Designing a nanobody against a STAS domain-containing protein

The starting design was a 126-residue nanobody modelled against a STAS domain-containing protein from Actinomycetota.

Target sequence: MNVIESAIGGVPLVVVEGDLDYSSKQEARDAVGEIFQGPFPPTSLLFDLTDCTFLDSGGLGVLLYALAQLPDHGWLGIIGASAGTNRVLTYTGFLDHERVRFFSSRSDAAATLAREKKLLQTRDRERMK

Starting nanobody: QVQLQESGGGLVQAGGSLTLSCAVSGLTGSPNTTGWFRQAPGKEREFVAAIRSSDGRTYYTDSVKGRFTISRDNAKNTVFLQMNSLKPEDTAVYYCAAKQSILDTSTNRLYDIIYWGQGTQVTVSS

A model of the two together, with the target as the first chain:
């Protein structure tokens, strides 16, 4: 299992390659912890599970830990996932959480977040008039 | 309309000092965190120092601890970076950055907006 850190649209991104399970969860959890310990803790976080090959309850615990680190109205985004991983997320109800968002791809996430931030900044300018 | 205006960069000999300043204007409310990043040619932009508005807590990358001090003038919404004992490896363009978290009431979601200054060159000669 490989954990690679990056960002999309200013939102930190954790990329999971391989299994996210009891044996690999600590590396992923440590990556999440480091993101929130810095000077600029985020209000949202993305996980790219496109290349995640297996997800069990230990791996789900990492996603729940990430969600718990986020402030009120903060959100966790899930990008992609195999059919097997999606079944786990669906069966457990994780994707139904009101602070969890799903994106079909990294490009979908990037386009969506860019549009949302542009709209938010436009509304902010109108309030200042 | 948000503007971050850096000043104070320049050329200085190794062992010298410079003070950078960053004035933030046009922002509704205070930023959550304001800080400094730097980028040397051919390198990625890296974190240098930050100060958190809520409690004044400061953060520094290891290579500048003990040499650089970040501070804030709350009355003027201005942040300063005092750089002492400068080394040639501190040569870079220094960027001010401010992060503000905004609640979009139409979606009930928080969004982080990061504002960047234009950068000011710091060159440390041997």
């Amino acid at each position: 299992m490989n954990v690679i850190e990056s960002a999309i649209g200013g939102v930190p991104l954790v990329v999971v390659e391989g299994d996210l399970d009891y044996s690999s969860k600590q590396e992923a959890r440590d990556a999440v912890g480091e993101i929130f310990q810095g000077p600029f803790p985020p209000t949202s976080l993305l996980f790219d599970l496109t290349d995640c090959t297996f997800l069990d309850s230990g791996g789900l615990g990492v996603l729940l830990y990430a969600l718990a680190q986020l402030p009120d109205h903060g959100w966790l985004g899930i990008i992609g996932a195999s059919a097997g991983t999606n079944r786990v997320l669906t069966y457990t109800g994780f994707l139904d959480h009101e602070r969890v968002r799903f994106f079909s791809s990294r490009s979908d996430a990037a386009a969506t977040l860019a549009r949302e931030k542009k709209l938010l900044q436009t509304r902010d300018r109108e309030r200042m008039k | 309309q948000v503007q971050l205006q850096e000043s104070g960069g320049g050329l200085v000999q190794a062992g010298g000092s410079l003070t950078l300043s960053c004035a933030v204007s046009g922002l509704t409310g205070s930023p959550n965190t304001t800080g400094w990043f730097r980028q040397a040619p051919g390198k990625e932009r890296e974190f240098v120092a930050a100060i958190r508005s809520s409690d004044g807590r400061t953060y520094y990358t290891d290579s500048v601890k003990g040499r650089f001090t970040i501070s804030r003038d709350n009355a003027k919404n201005t942040v300063f970076l005092q750089m002492n004992s400068l080394k040639p490896e501190d040569t870079a363009v220094y960027y001010c950055a401010a992060k503000q978290s905004i609640l979009d009431t139409s979606t009930n979601r928080l969004y982080d907006i990061i504002y960047w200054g234009q950068g000011t060159q710091v060159t440390v000669s041997s």

Residues are numbered sequentially along each chain, with no antibody numbering scheme. All structures and binding effects described here came from computation rather than experiment.

The nanobody sat on the target in two main ways. Its T33, F37, F47, A50 and K99 gathered around F40, in a target loop, while its Y59 lay against the neighbouring G38 and P39. Its CDR3 meanwhile stretched across the target's T43, the loop around H73, the strand residues W75 and R101, and a helical surface carrying E116, K117, L120 and R123. Every mutation below was made in the nanobody.

1. The Y59D+L103V mutant was predicted to bind more weakly than the starting design. In CDR2, Y59 had covered the target's G38 and P39, whereas aspartate reached only P39. In CDR3, valine kept leucine's contact with target H73, but the nanobody's D112 lost a hydrogen bond to the backbone of target T43. Losing the broad aromatic ring may have mattered, though the two mutations were not separated.

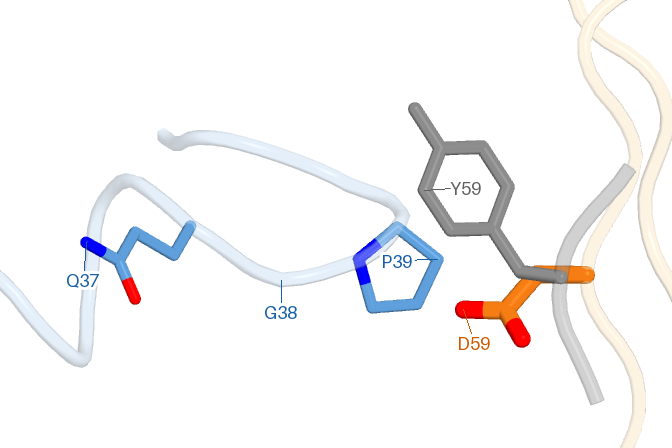
Y59D beside target Q37, G38 and P39, with the old side chain gray, the new one orange and target residues blue. These views use one predicted model apiece and draw its polar contacts as dashes; the text goes by what most predictions agree on, which may be fewer bonds.

2. A50V+L103I rendered the nanobody less potent in the prediction. Valine in CDR2 added target P39 to alanine's contact with F40, and isoleucine still rested on target H73. The nanobody's Y111 gained a contact with target K117, but its K99 no longer touched F40. Extra bulk at position 50 may have disturbed the fit around that ring, though L103I could also have contributed.

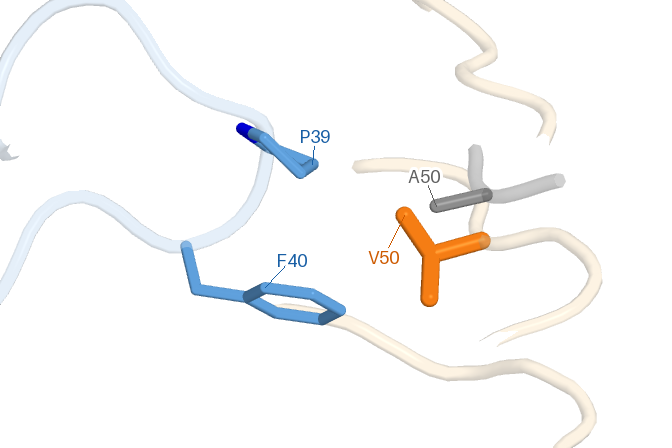
A50V with target P39 and F40.

3. The predicted effect of L103A+D112E was much weaker binding. L103 had leaned on target H73, while D112 had hydrogen-bonded to target T43 and K117. The mutant could not be placed reliably, so its contacts were unknown. Alanine offers less packing surface, and glutamate carries the same charge one carbon farther out, so either could have upset the fit of CDR3.

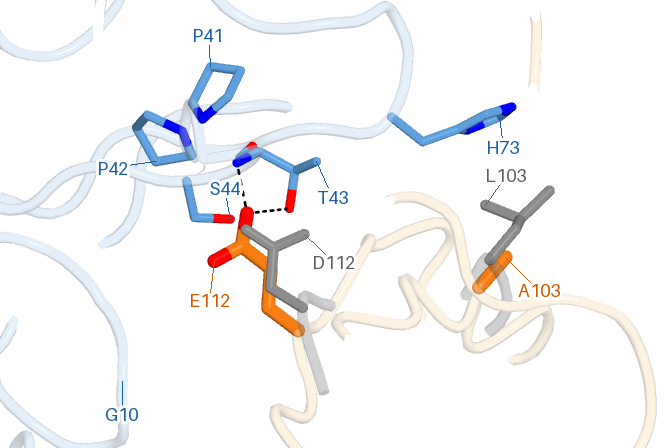
D112E and L103A with target P41, P42, T43, S44 and H73.

4. Under K99R+L110D, predicted binding was far worse. K99 had touched target F40 and hydrogen-bonded to the backbone of P41. L110 had nestled among target T43, P71 and H73, with its backbone bonded to H73 and W75. No dependable pose emerged. Putting a charge where leucine had packed was a plausible cost, but the bulkier arginine could not be excluded.

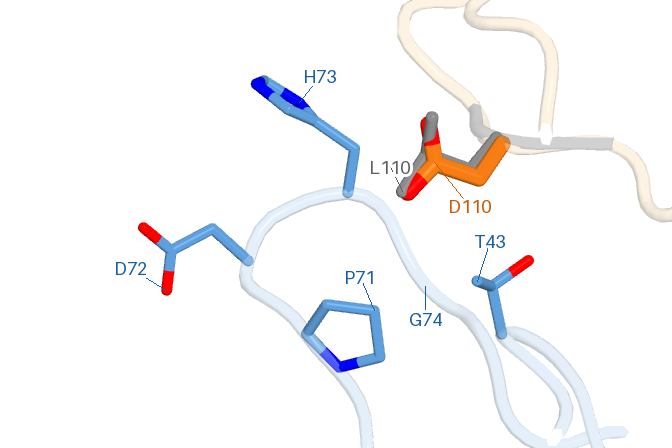
L110D with target T43 and the loop from P71 to G74.

5. The L110W+Y111P mutant was expected to bind far more weakly than the starting design. Besides replacing the leucine, it removed a tyrosine that had hydrogen-bonded to target E116 and lain against L120. Its position on the target was uncertain. Tryptophan may have been too large, and proline, which restricts the backbone and lacks an amide hydrogen, may have distorted CDR3.

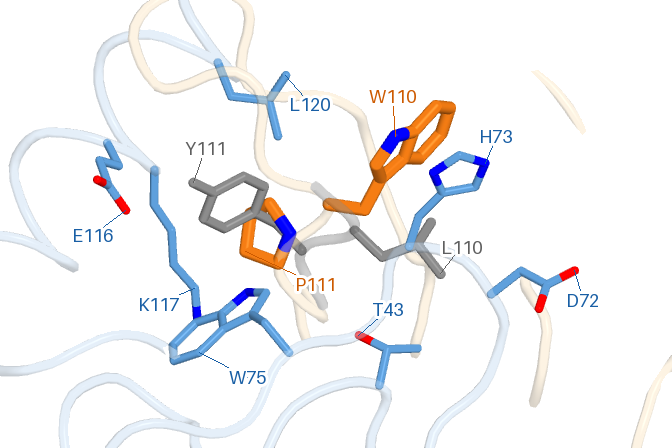
L110W and Y111P, laid onto the earlier design's pose, with target T43, H73, W75, E116 and L120.

6. G35F+L103Y made the nanobody much less potent in the model. G35 in CDR1 had only grazed target F40. Phenylalanine packed against that ring, but the nanobody's T33, A50 and K99 all lost their contacts with it. Tyrosine kept the contact with target H73, and the nanobody's I113 gained one with L120. The pattern suggested that F35 took up room F40 needed, although it was not tested alone.

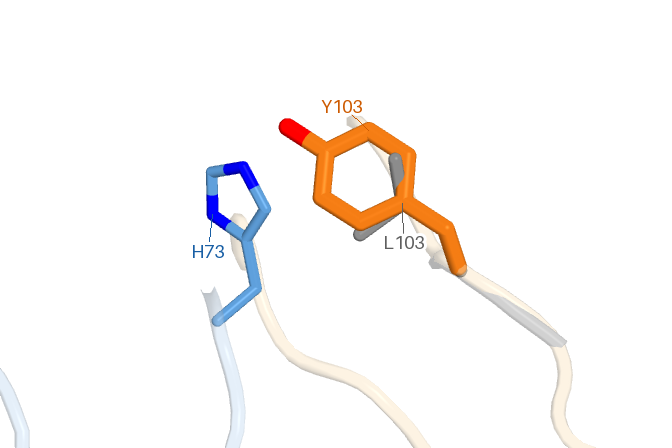
L103Y with target H73.

7. The expected effect of G26I+S101R was a large loss of binding. The nanobody's G26, in CDR1, had only brushed target M128, and its S101, in CDR3, had scarcely met T43. The mutant had no trustworthy pose, and such faint original contacts did not explain the loss. Crowding or a changed loop shape was possible, since both small residues became much larger.

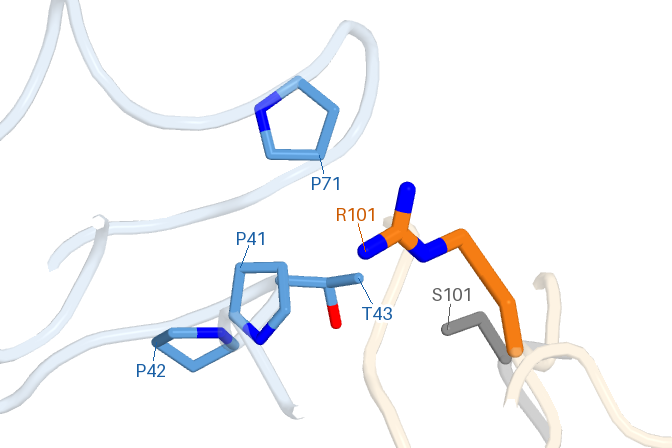
The nanobody's S101R, laid onto the earlier design's pose, with target P41, P42, T43 and P71.

8. Under G35W+N108T, modelled binding was far worse. Tryptophan replaced the glycine beside target F40, and threonine replaced a CDR3 asparagine that had hydrogen-bonded to target H73 through both backbone and side chain. The complex could not be modelled with confidence. As in mutant 6, a large ring at position 35 may have obstructed F40, but the shorter threonine could also have loosened the hold on H73.

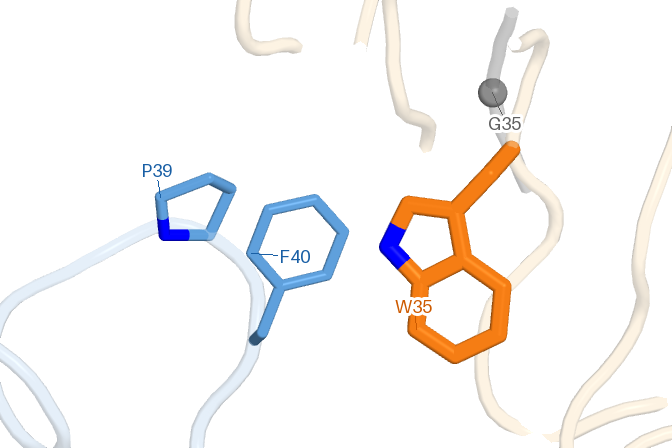
G35W with target P39 and F40.

9. The K99Q+Y111Q mutant was predicted to bind more strongly than the starting design, and it became the best design so far. Q99 preserved lysine's contacts with target F40 and the P41 backbone, without the charge. Q111 still touched target L120 and now hydrogen-bonded to the backbone of E116. The nanobody's D112 and I113 both let go of target K117. Neutral amides seemed to suit these positions, but the contacts did not show which mutation helped.

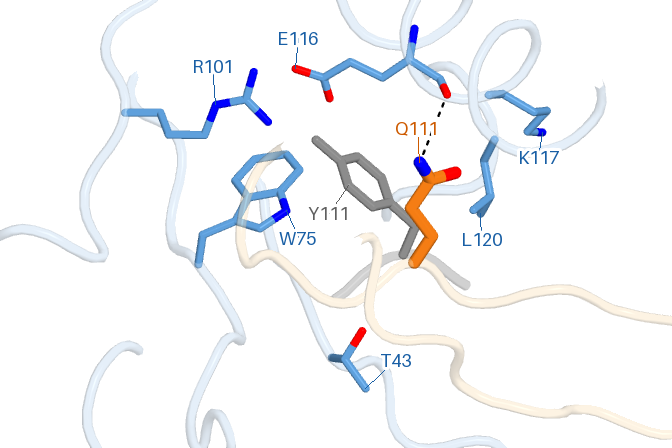
Y111Q with target T43, W75, R101, E116, K117 and L120.

10. D112S, added to K99Q+Y111Q, rendered the nanobody less potent in the prediction. Aspartate had packed against target T43 and hydrogen-bonded to both its side chain and its backbone, whereas serine hardly reached it. Because this mutation was made alone, it pointed directly to position 112. A short hydroxyl side chain apparently could not replace the carboxylate's two accepting oxygens.

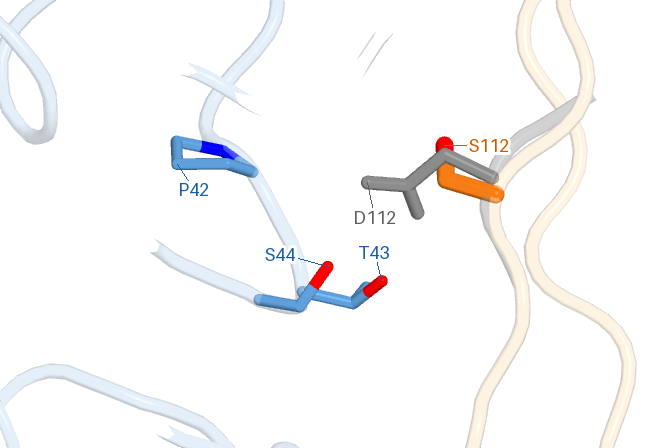
D112S with target P42, T43 and S44.

11. The computed effect of N108S+D112S was much weaker binding than that of the best design so far. S108 kept the backbone hydrogen bond to target H73 but lost the one made by asparagine's side chain. S112 touched target T43 without bonding to it. The drop exceeded that for D112S alone, suggesting that N108's side chain also contributed.

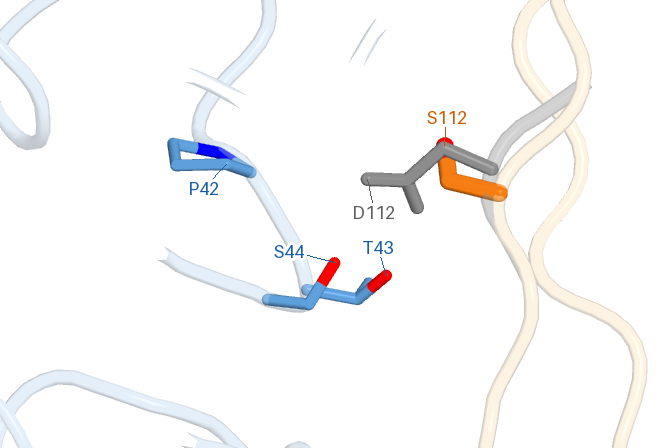
D112S, in the double mutant, with target P42, T43 and S44.

12. Under R57K+L110H, predicted binding was worse. In CDR2, R57 had just grazed target Q37, and lysine made no lasting contact. H110 kept leucine's contacts with target T43 and H73 and added hydrogen bonds with D72 and W75, but it lost P71. Those bonds may not have repaid the loss of nonpolar packing, though R57K was not ruled out.

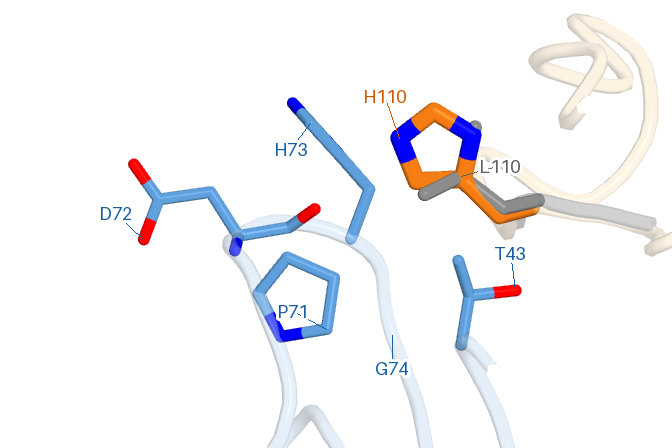
L110H with target T43, P71, D72, H73 and G74.

13. The D104L mutant was expected to bind on par with the best design so far, and it was not kept. In CDR3, aspartate had touched target L120 and formed a salt bridge with R123. Leucine instead lay against L119, L120 and R123. The nanobody's I113 gained a contact with L120, while its S106 lost a hydrogen bond to R123. Nonpolar packing on this helix apparently offset the lost polar interactions.

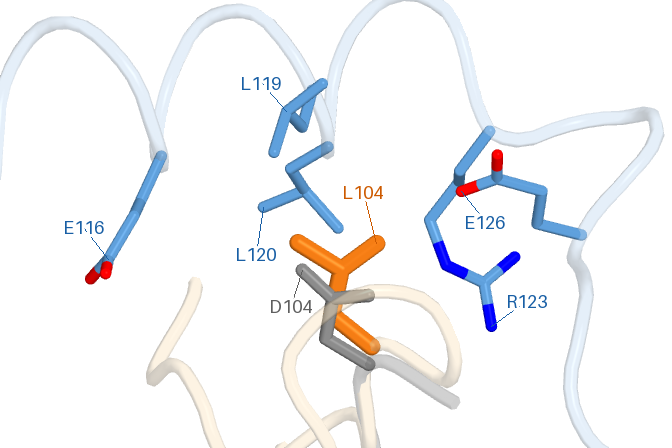
D104L with target E116, L119, L120, R123 and E126.

14. I114F rendered the nanobody more potent in the model and was carried forward. Isoleucine, near the end of CDR3, had made no consistent contact with the target, whereas phenylalanine reached F40. No other nanobody residue appeared to lose a contact. The longer reach probably let phenylalanine extend the enclosure around F40 without crowding it.

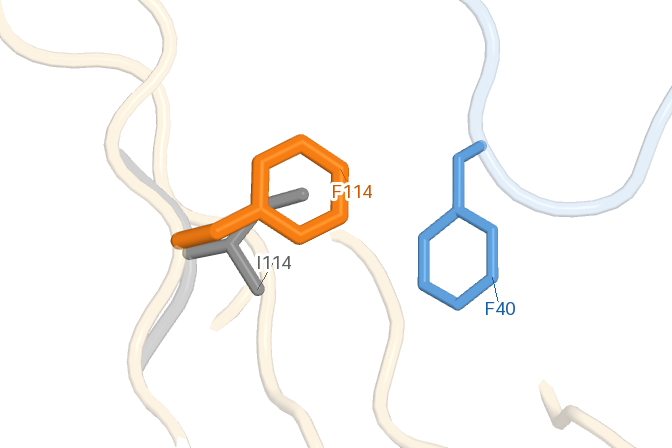
I114F with target F40.

15. The predicted effect of T33S+F114R was stronger binding again, and this mutant became the best design so far. Serine kept threonine's hydrogen bond to the target's P39 backbone and its contact with F40. Arginine also lay against F40, as its flat, positively charged group can against an aromatic ring. The nanobody's R52 gained a contact with target P39 and its Y59 one with Q37, while Q99 lost its bond to P41. The target loop may have settled differently, but neither mutation could be credited alone.

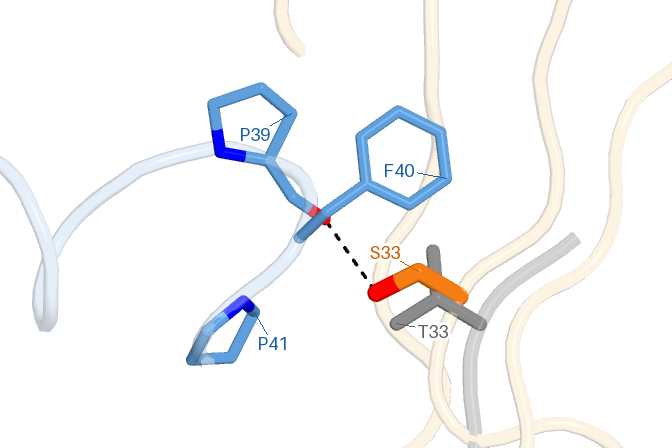
T33S with target P39, F40 and P41.

16. Under R109E, predicted binding was far worse. This CDR3 arginine had packed against target W75 and R101, tolerating the nearby like charge of R101 while forming a salt bridge with E116. Glutamate reversed the pairing, bridging to R101 and sitting near E116, and the nanobody's I113 regained target K117. Repulsion from E116 and reduced packing probably outweighed the new bridge.

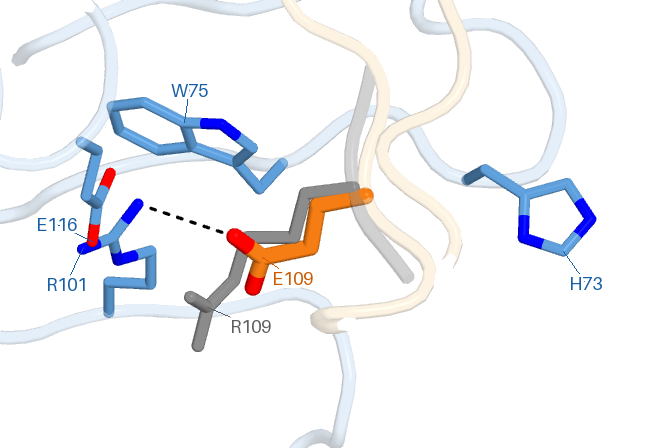
R109E with target H73, W75, R101 and E116.

17. The R109Y mutant was predicted to bind about as well as the best design so far, and it was not adopted. Tyrosine gave up the salt bridge with target E116 but kept the packing on W75 and R101 and hydrogen-bonded to the backbone of E98. The nanobody's T107 also came to touch E116. Together with R109E, this suggested that a large, flat side chain could serve here without a positive charge.

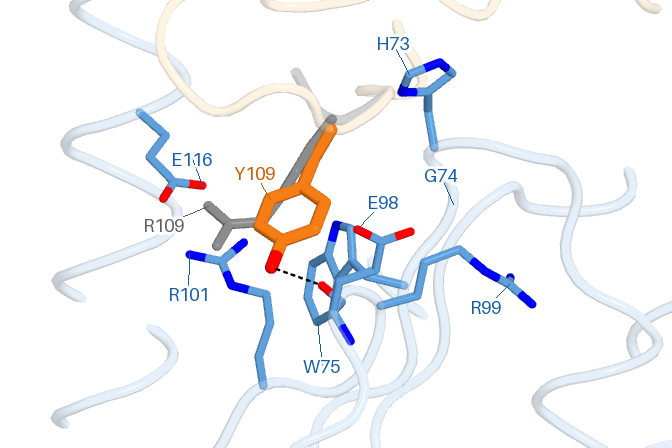
R109Y with target H73, W75, E98, R101 and E116.

18. D112Q left the nanobody less potent in the prediction. Aspartate had packed against target P42 and T43 and bonded to both the backbone and side chain of T43. Glutamine bonded to the backbones of P41 and T43 and still touched P42, but it lost the packing and side-chain bond with T43. As with serine, the loss suggested that aspartate's length and carboxylate fitted this threonine particularly well.

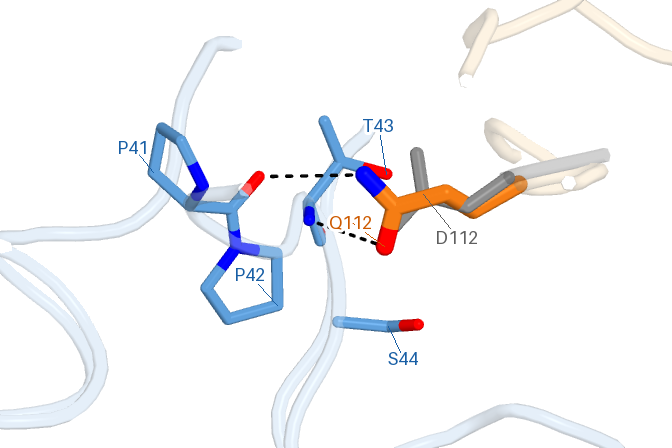
D112Q with target P41, P42, T43 and S44.

The best design overall was mutant 15, which carried T33S+K99Q+Y111Q+I114R relative to the start. It was predicted to bind far better than the starting design, with a confidently modelled interface.

Final nanobody: QVQLQESGGGLVQAGGSLTLSCAVSGLTGSPNSTGWFRQAPGKEREFVAAIRSSDGRTYYTDSVKGRFTISRDNAKNTVFLQMNSLKPEDTAVYYCAAQQSILDTSTNRLQDIRYWGQGTQVTVSS

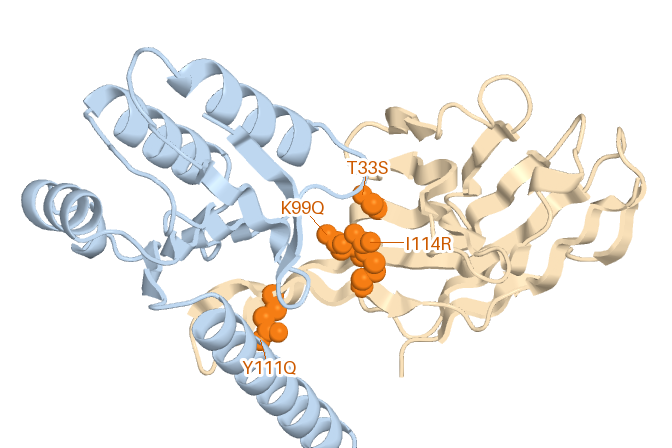
The whole final complex, with the target pale blue, the nanobody pale orange and the side chains that differ from the start as orange spheres.

The predictions favored a close but uncrowded enclosure for the target's F40. In the final nanobody it was formed by S33, F37, F47, A50, Q99 and a long side chain at 114, where both phenylalanine and arginine reached the ring. The nanobody's R52, R57 and Y59 held the adjoining target stretch from F36 to P39. Small residues at nanobody positions 35 and 50 appeared preferable, although larger ones were tried only in pairs.

Along CDR3, the predictions favored aspartate at 112 for target T43, asparagine at 108 for H73 and, less certainly, leucine at 110 between T43, P71 and H73. Glutamine at 111 suited the helix, on the evidence of a paired change. Position 109 accepted arginine or tyrosine against target W75 and R101, and position 104 accepted either a salt bridge or nonpolar packing near R123. The clearest things to avoid were glutamate at 109 and serine or glutamine at 112, with bulky rings at 35 and proline at 111 also suspect.